Side-chain substitutions in a nanobody against a Vibrio Knr4/Smi1-like protein

The target is a Knr4/Smi1-like domain-containing protein from Vibrio, possibly just one domain of it. The binding site combines helix residues (Arg62, Tyr66, Tyr71), strand residues (Tyr46, Ser50, Asp80, Asp100) and loops that include Glu67, Gly82 to Gly84 and Met101 to Met104.

Target sequence: MISSLSRLYQLNQGVSTKVLRNSVNELPFPLHPSYIELLLISNGLYSEDSLALLEIEVLKSRNDDYEVQIYLPNYVMIGDNGGGVALLMKEGDECLYEVDMGVMDEESMHKSADNLHQFLIELKGKTLDFRE

Starting nanobody sequence: QVQLVESGGGLVQPGGSLRLSCAASGITSGIQLMGWYRQAPGKQRELVARSSPGGYTRYADSVKGRFTISRDNDKSTVYLQMNSLKPEDTAVYYCNIFRRDLGTVRHEDSWGQGTQVTVSS

The two are predicted to dock like this:
């Protein structure tokens, strides 16, 4: 897992189990277990192709900045493609979703991938508009 | 850093129109959102309109059908056409950009100094 990710992305040190537990308990929204697993591997990541996934320390503030839970109360933004597309997950669903940040509504949301592994490794972090 | 220069505010009678402009200069890659917020005296700042690089938009309910946001992505300029103005639209209007430095996880927001819009008879 880590070697495949490091070939595609710039990684950070993973969040320790203790720090992660404390941070998750302080969040006003739940995180999907697969995203928690990713944070244990790498606390955020980014690619040369403009994808970025958020660090746990800024997760709440970034979701507040984009008003995500105001428009999409069951979703958490975990990153963006650098061009105005948010990457979202929700509790109980391993799928990765994407939405235009200007609209930020469920009716215009699209499934991006079946799970984070597919998105990051198989699809190489590319949102729908950049897949060929 | 992005610098934002606003123009087009002023005094107008009810039913009138104004067009606000906001030009962004500096590094404009990685723009996620551009938009307009407003703050009336004694009230919290509120979203008026925002636009993504893809051209999708959202408006506050109070301005739908009267205000139109548009963008010139080549010049990183956002406009707000305000029609059928009401006294309730009186506020300082702020231009806003959210962007991320591409190749990092660092996000930043930029705000203009604000331009006063006053709607009174």

All complexes here are computer models, and every outcome is a prediction drawn from them, not a measurement. Numbering runs sequentially along each chain rather than by an antibody scheme. Each candidate carries one substitution in the nanobody and is compared with the template, the best design so far.

1. Problem: Val105 in CDR3 rests against the target's Tyr46 and Glu55. What does leucine do in its place? Solution: The candidate ranks lower, and no reliable binding pose emerges. Both residues are nonpolar, so leucine's extra length or different branching is the likely difficulty.

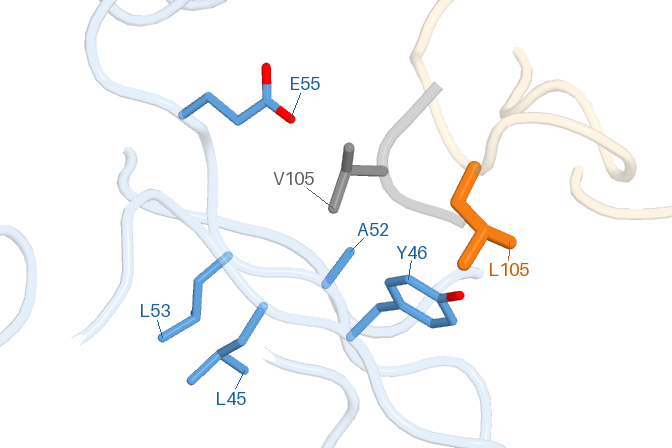
Leucine in place of Val105 near the target's Tyr46 and Glu55, with the old side chain gray, the new one orange and target residues blue. Here and below, any dashes link polar atoms that lie close in one sampled model; a bond that most other predictions lack is treated as absent in the text.

2. Problem: Gln32 in CDR1 touches the target's Tyr66, Gly82 and Met101, and hydrogen-bonds to Asp80 and the Gly84 backbone. How does lysine compare? Solution: It is predicted to be very damaging. The complex cannot be modeled with confidence. Although lysine could pair with Asp80, a long, flexible, charged side chain may fit poorly here.

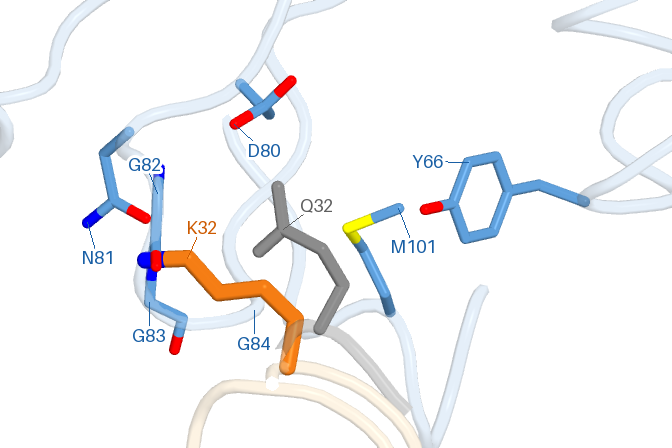
Lysine in place of Gln32, with the target's Tyr66, Asp80, Gly82 and Met101.

3. Problem: Arg58 in CDR2 lies against the target's Tyr71 and hydrogen-bonds to the backbone of Val103 and Met104. What follows from phenylalanine in its place? Solution: The candidate is far inferior by the score, and its placement is uncertain. A phenyl ring might stack on tyrosine, but it cannot donate hydrogen bonds, which may explain the drop.

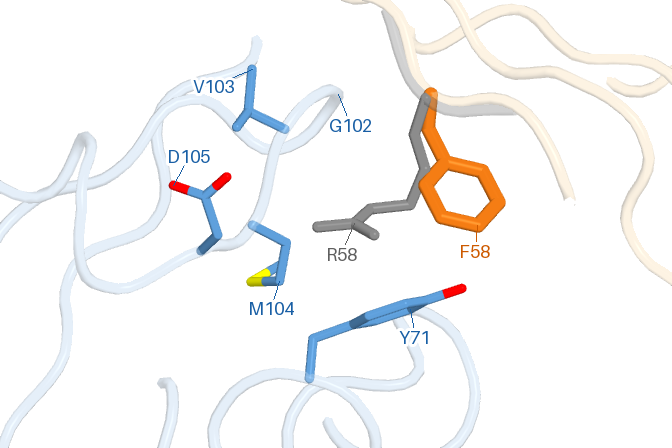
Phenylalanine in place of Arg58, with the target's Tyr71, Val103 and Met104.

4. Problem: Gly30 in CDR1 only grazes the target's Gly82. What is the effect of phenylalanine here? Solution: The predicted effect is strongly negative, with no dependable pose. So slight a contact explains little; perhaps the ring lacks room, or the loop needs glycine's flexibility.

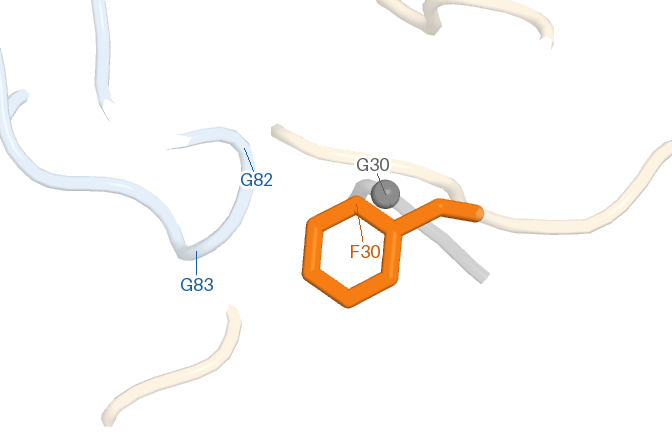
Phenylalanine in place of Gly30, with the target's Gly82 and Gly83.

5. Problem: Tyr56 in CDR2 sits against the target's Asp100 and Val103. How does leucine fare in its place? Solution: It is expected to enhance affinity, and this candidate becomes the template. Leucine keeps both contacts, suggesting that a smaller aliphatic group suffices. Elsewhere, the nanobody's Gln32 trades its hydrogen bond to Asp80 for one to the Gly82 backbone, and its Gly103 loses a backbone hydrogen bond to the target's Tyr46. These changes do not clearly account for the gain.

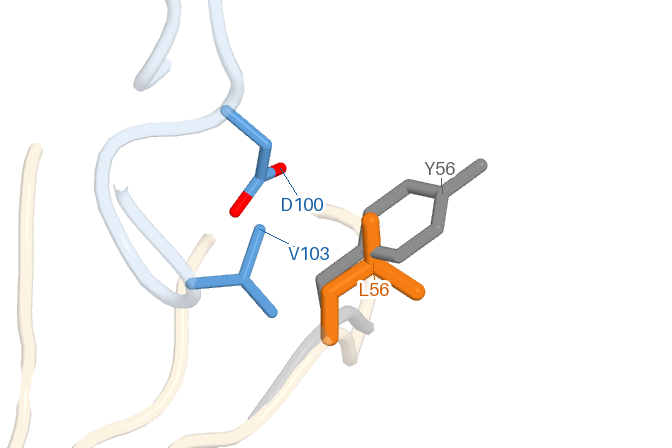
Leucine in place of Tyr56, with the target's Asp100 and Val103.

6. Problem: His107 in CDR3 now contacts the target's Arg62 and Tyr66 and hydrogen-bonds to Tyr66 and Asp80. What happens with asparagine? Solution: The candidate ranks much lower. The nanobody shifts, and Asn107 makes only a backbone hydrogen bond to Tyr66, while Gln32 loses its bonds to the target's glycine loop and its contact with Met101. The histidine ring probably offers a combination of reach and packing that the amide lacks.

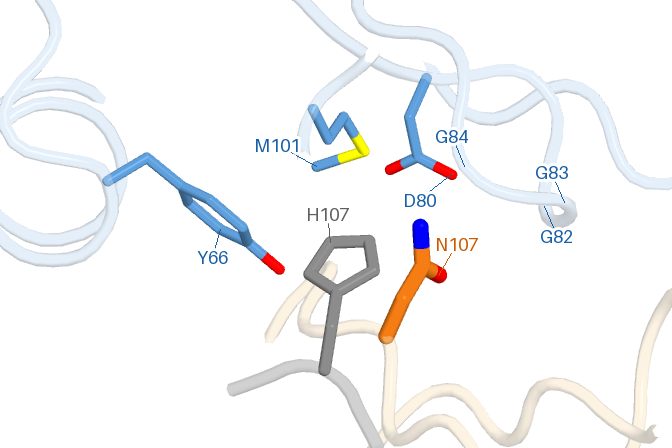
Asparagine in place of His107, with the target's Tyr66, Asp80 and Met101.

7. Problem: Leu33 in CDR1 nestles against the target's Tyr66 and Met101. How does its isomer, isoleucine, compare? Solution: A large negative effect is predicted, and the model settles on no trustworthy arrangement. Size is unchanged, so branching next to the backbone probably disturbs the fit or the loop's shape.

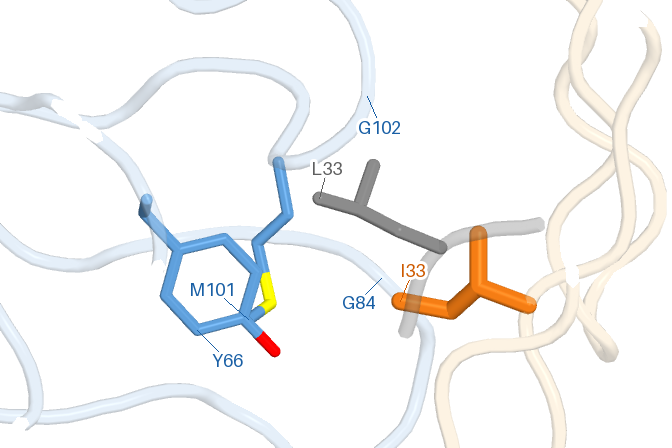
Isoleucine in place of Leu33, with the target's Tyr66 and Met101.

8. Problem: Gln32 now hydrogen-bonds to the backbone of the target's Gly82 and Gly84 and touches Gly82 and Met101. What does methionine do in its place? Solution: It is expected to reduce affinity sharply, and the pose becomes unreliable. Like lysine, methionine is flexible and unbranched, and it may give up the amide's bonds without fitting snugly enough to compensate.

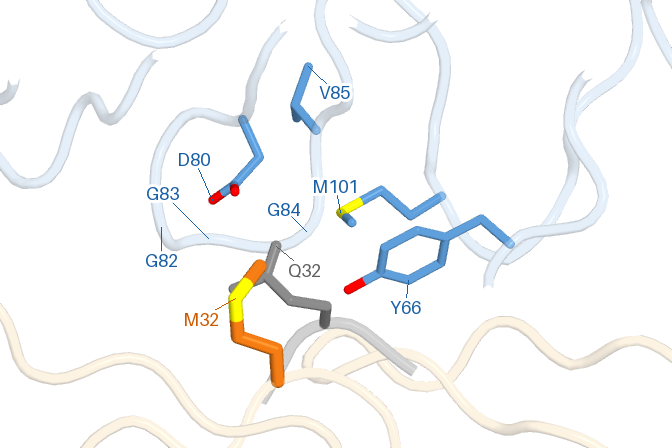
Methionine in place of Gln32, with the target's Gly82, Gly84 and Met101.

9. Problem: Arg100 in CDR3 forms a salt bridge with the target's Asp80, lies against Asp80 and Ala52, and hydrogen-bonds to the Ser50 backbone. What results from lysine here? Solution: The candidate is greatly inferior by the score, with no convincing pose. Positive charge alone seems insufficient: arginine's broad guanidinium group can engage several partners in a way that lysine's amine may not.

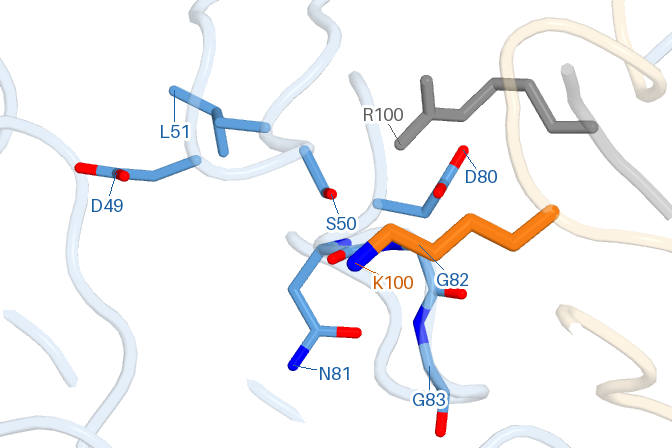
Lysine in place of Arg100, with the target's Ser50 and Asp80.

10. Problem: Pro53 in CDR2 lies on the target's Gly83 and Gly84. How does lysine fare in its place? Solution: The substitution is predicted to be highly damaging, leaving the binding mode unresolved. Glycines expose the backbone to close approach, which probably suits a compact, rigid ring better than a long, charged chain.

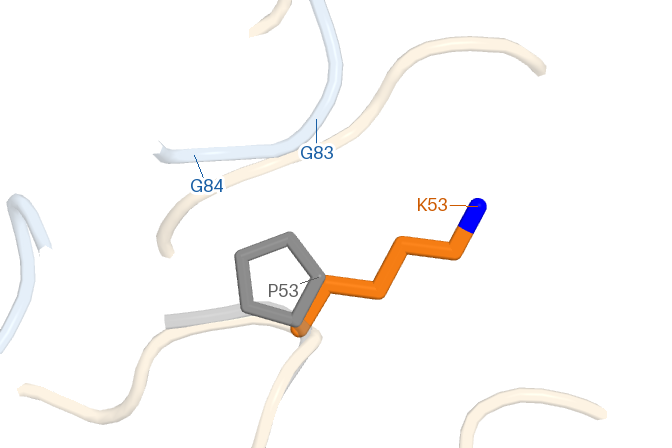
Lysine in place of Pro53, with the target's Gly83 and Gly84.

11. Problem: Gln32 still bonds to the backbone of the target's Gly82 and Gly84 and touches Gly82 and Met101. What is the effect of leucine here? Solution: It is predicted to be advantageous, and joins Leu56 in the template. Leu32 forms no hydrogen bonds but fits against Asp80, Gly82 and Met101. The nanobody's Arg50 gains contact with the target's Gly102, and His107 with Leu54, while Arg100 stops packing against Asp80 but keeps the salt bridge. Given the methionine and lysine results, leucine's compact, forked shape probably matters more than nonpolarity alone.

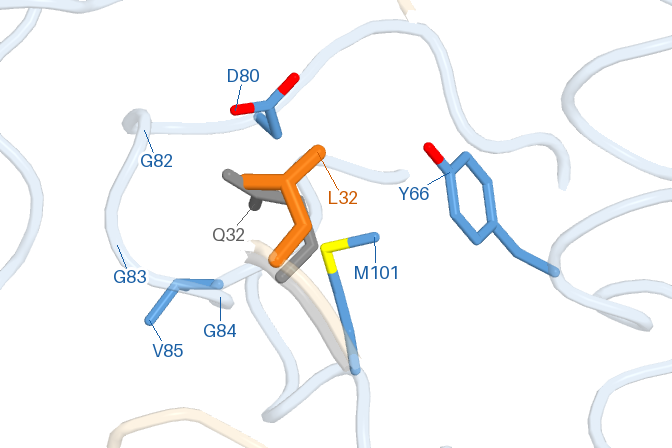
Leucine in place of Gln32, with the target's Asp80, Gly82 and Met101.

12. Problem: Leu102 in CDR3 touches the target's Ser50 and Gly82. How does tyrosine compare? Solution: The candidate ranks far lower. Tyrosine keeps both contacts and even adds a hydrogen bond to the Gly82 backbone, while the nanobody's Arg50 loses contact with the target's Gly102. The contacts do not explain so large a fall.

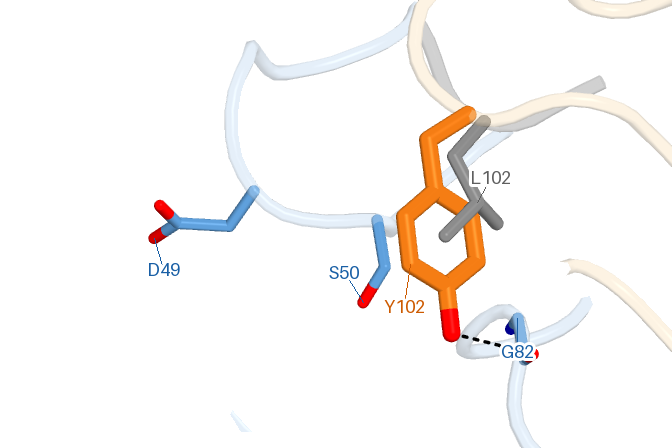
Tyrosine in place of Leu102, with the target's Ser50 and Gly82.

13. Problem: Arg100 bridges to the target's Asp80, bonds to the Ser50 backbone and touches Ala52. What follows from phenylalanine in its place? Solution: Affinity is expected to fall steeply. The nanobody docks differently, with Phe100 against the target's Pro28, Phe29 and Pro30. Together with the lysine result, this suggests that the original pose needs both arginine's charge and its bonding geometry.

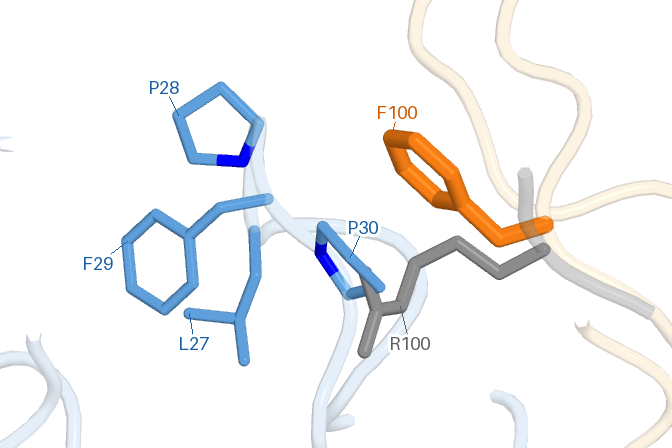
Phenylalanine in place of Arg100, with the target's Pro28, Phe29 and Pro30.

14. Problem: Arg50 in CDR2 forms a salt bridge with the target's Glu67, hydrogen-bonds to the backbone of Tyr66 and Gly102, and rests on Gly102. What does isoleucine do here? Solution: The predicted effect is severely negative. The nanobody adopts another pose, in which Ile50 meets the target's Thr17. A short hydrocarbon side chain can make none of those polar links, so an anchor is probably lost.

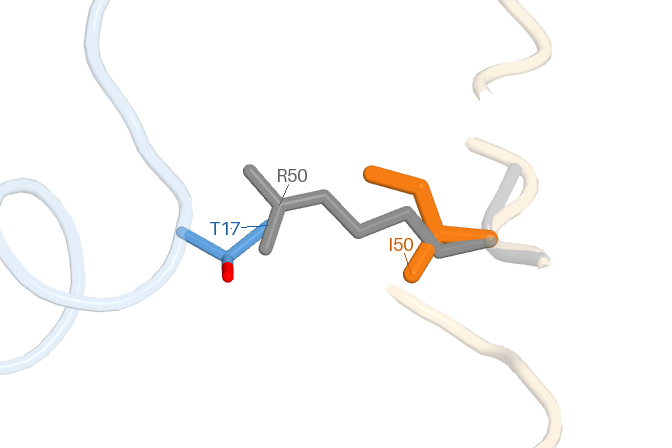
Isoleucine in place of Arg50, with the target's Thr17.

15. Problem: Arg58 now lies against the target's Tyr71 and Val103 and bonds to the Val103 backbone. How does asparagine fare in its place? Solution: It is much inferior by the score. Asn58 merely brushes the target's Thr17. The nanobody's Arg50 loses its Glu67 salt bridge and Gly102 contact, and Pro53 leaves Gly83. Phenylalanine offers bulk and asparagine offers hydrogen bonds, but this position appears to need arginine's long reach and bonding together.

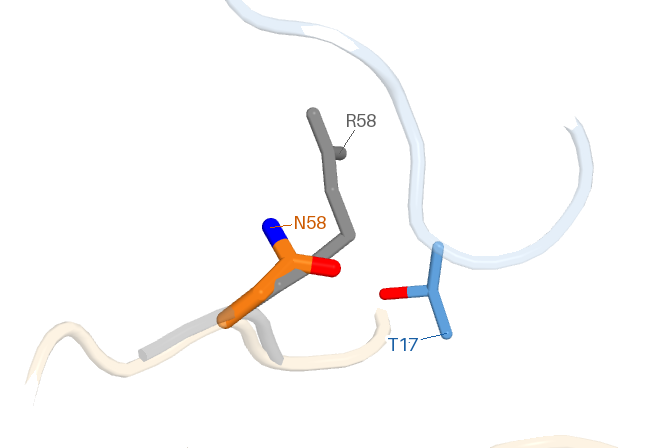
Asparagine in place of Arg58, with the target's Thr17.

The best design overall is candidate 11, with leucine in place of both Gln32 and Tyr56. It ranks far higher than the starting nanobody, although its modeled interface is only moderately confident.

Final nanobody sequence: QVQLVESGGGLVQPGGSLRLSCAASGITSGILLMGWYRQAPGKQRELVARSSPGGLTRYADSVKGRFTISRDNDKSTVYLQMNSLKPEDTAVYYCNIFRRDLGTVRHEDSWGQGTQVTVSS

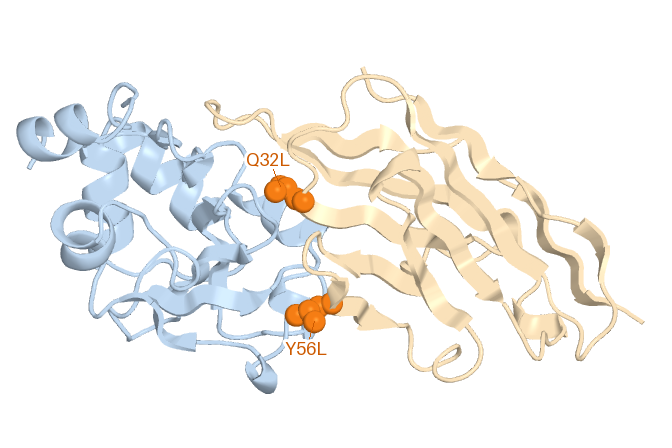
The final complex, with the target pale blue, the nanobody pale orange and the substituted side chains as orange spheres.

For this target, the predictions favor a binder with four polar anchors: Arg50 for the target's Glu67, Arg58 for Tyr71 and the Val103 backbone, Arg100 for Asp80 and the Ser50 backbone, and His107 for Tyr66 and Asp80. Around them, they favor compact nonpolar side chains: Leu32 and Leu33 against the target's Met101, Pro53 and Leu102 on its glycine loop, Leu56 beside Asp100, and Val105 against Tyr46. The nanobody's Ser52 and Phe98 also contact the target but are untested.

The predictions argue against aromatic rings at nanobody positions 30, 58, 100 and 102, lysine or methionine at 32, lysine at 53, and shorter replacements for the anchors. Even conservative swaps at 33, 100 and 105 rank lower, so side-chain shape appears to count as much as chemical class.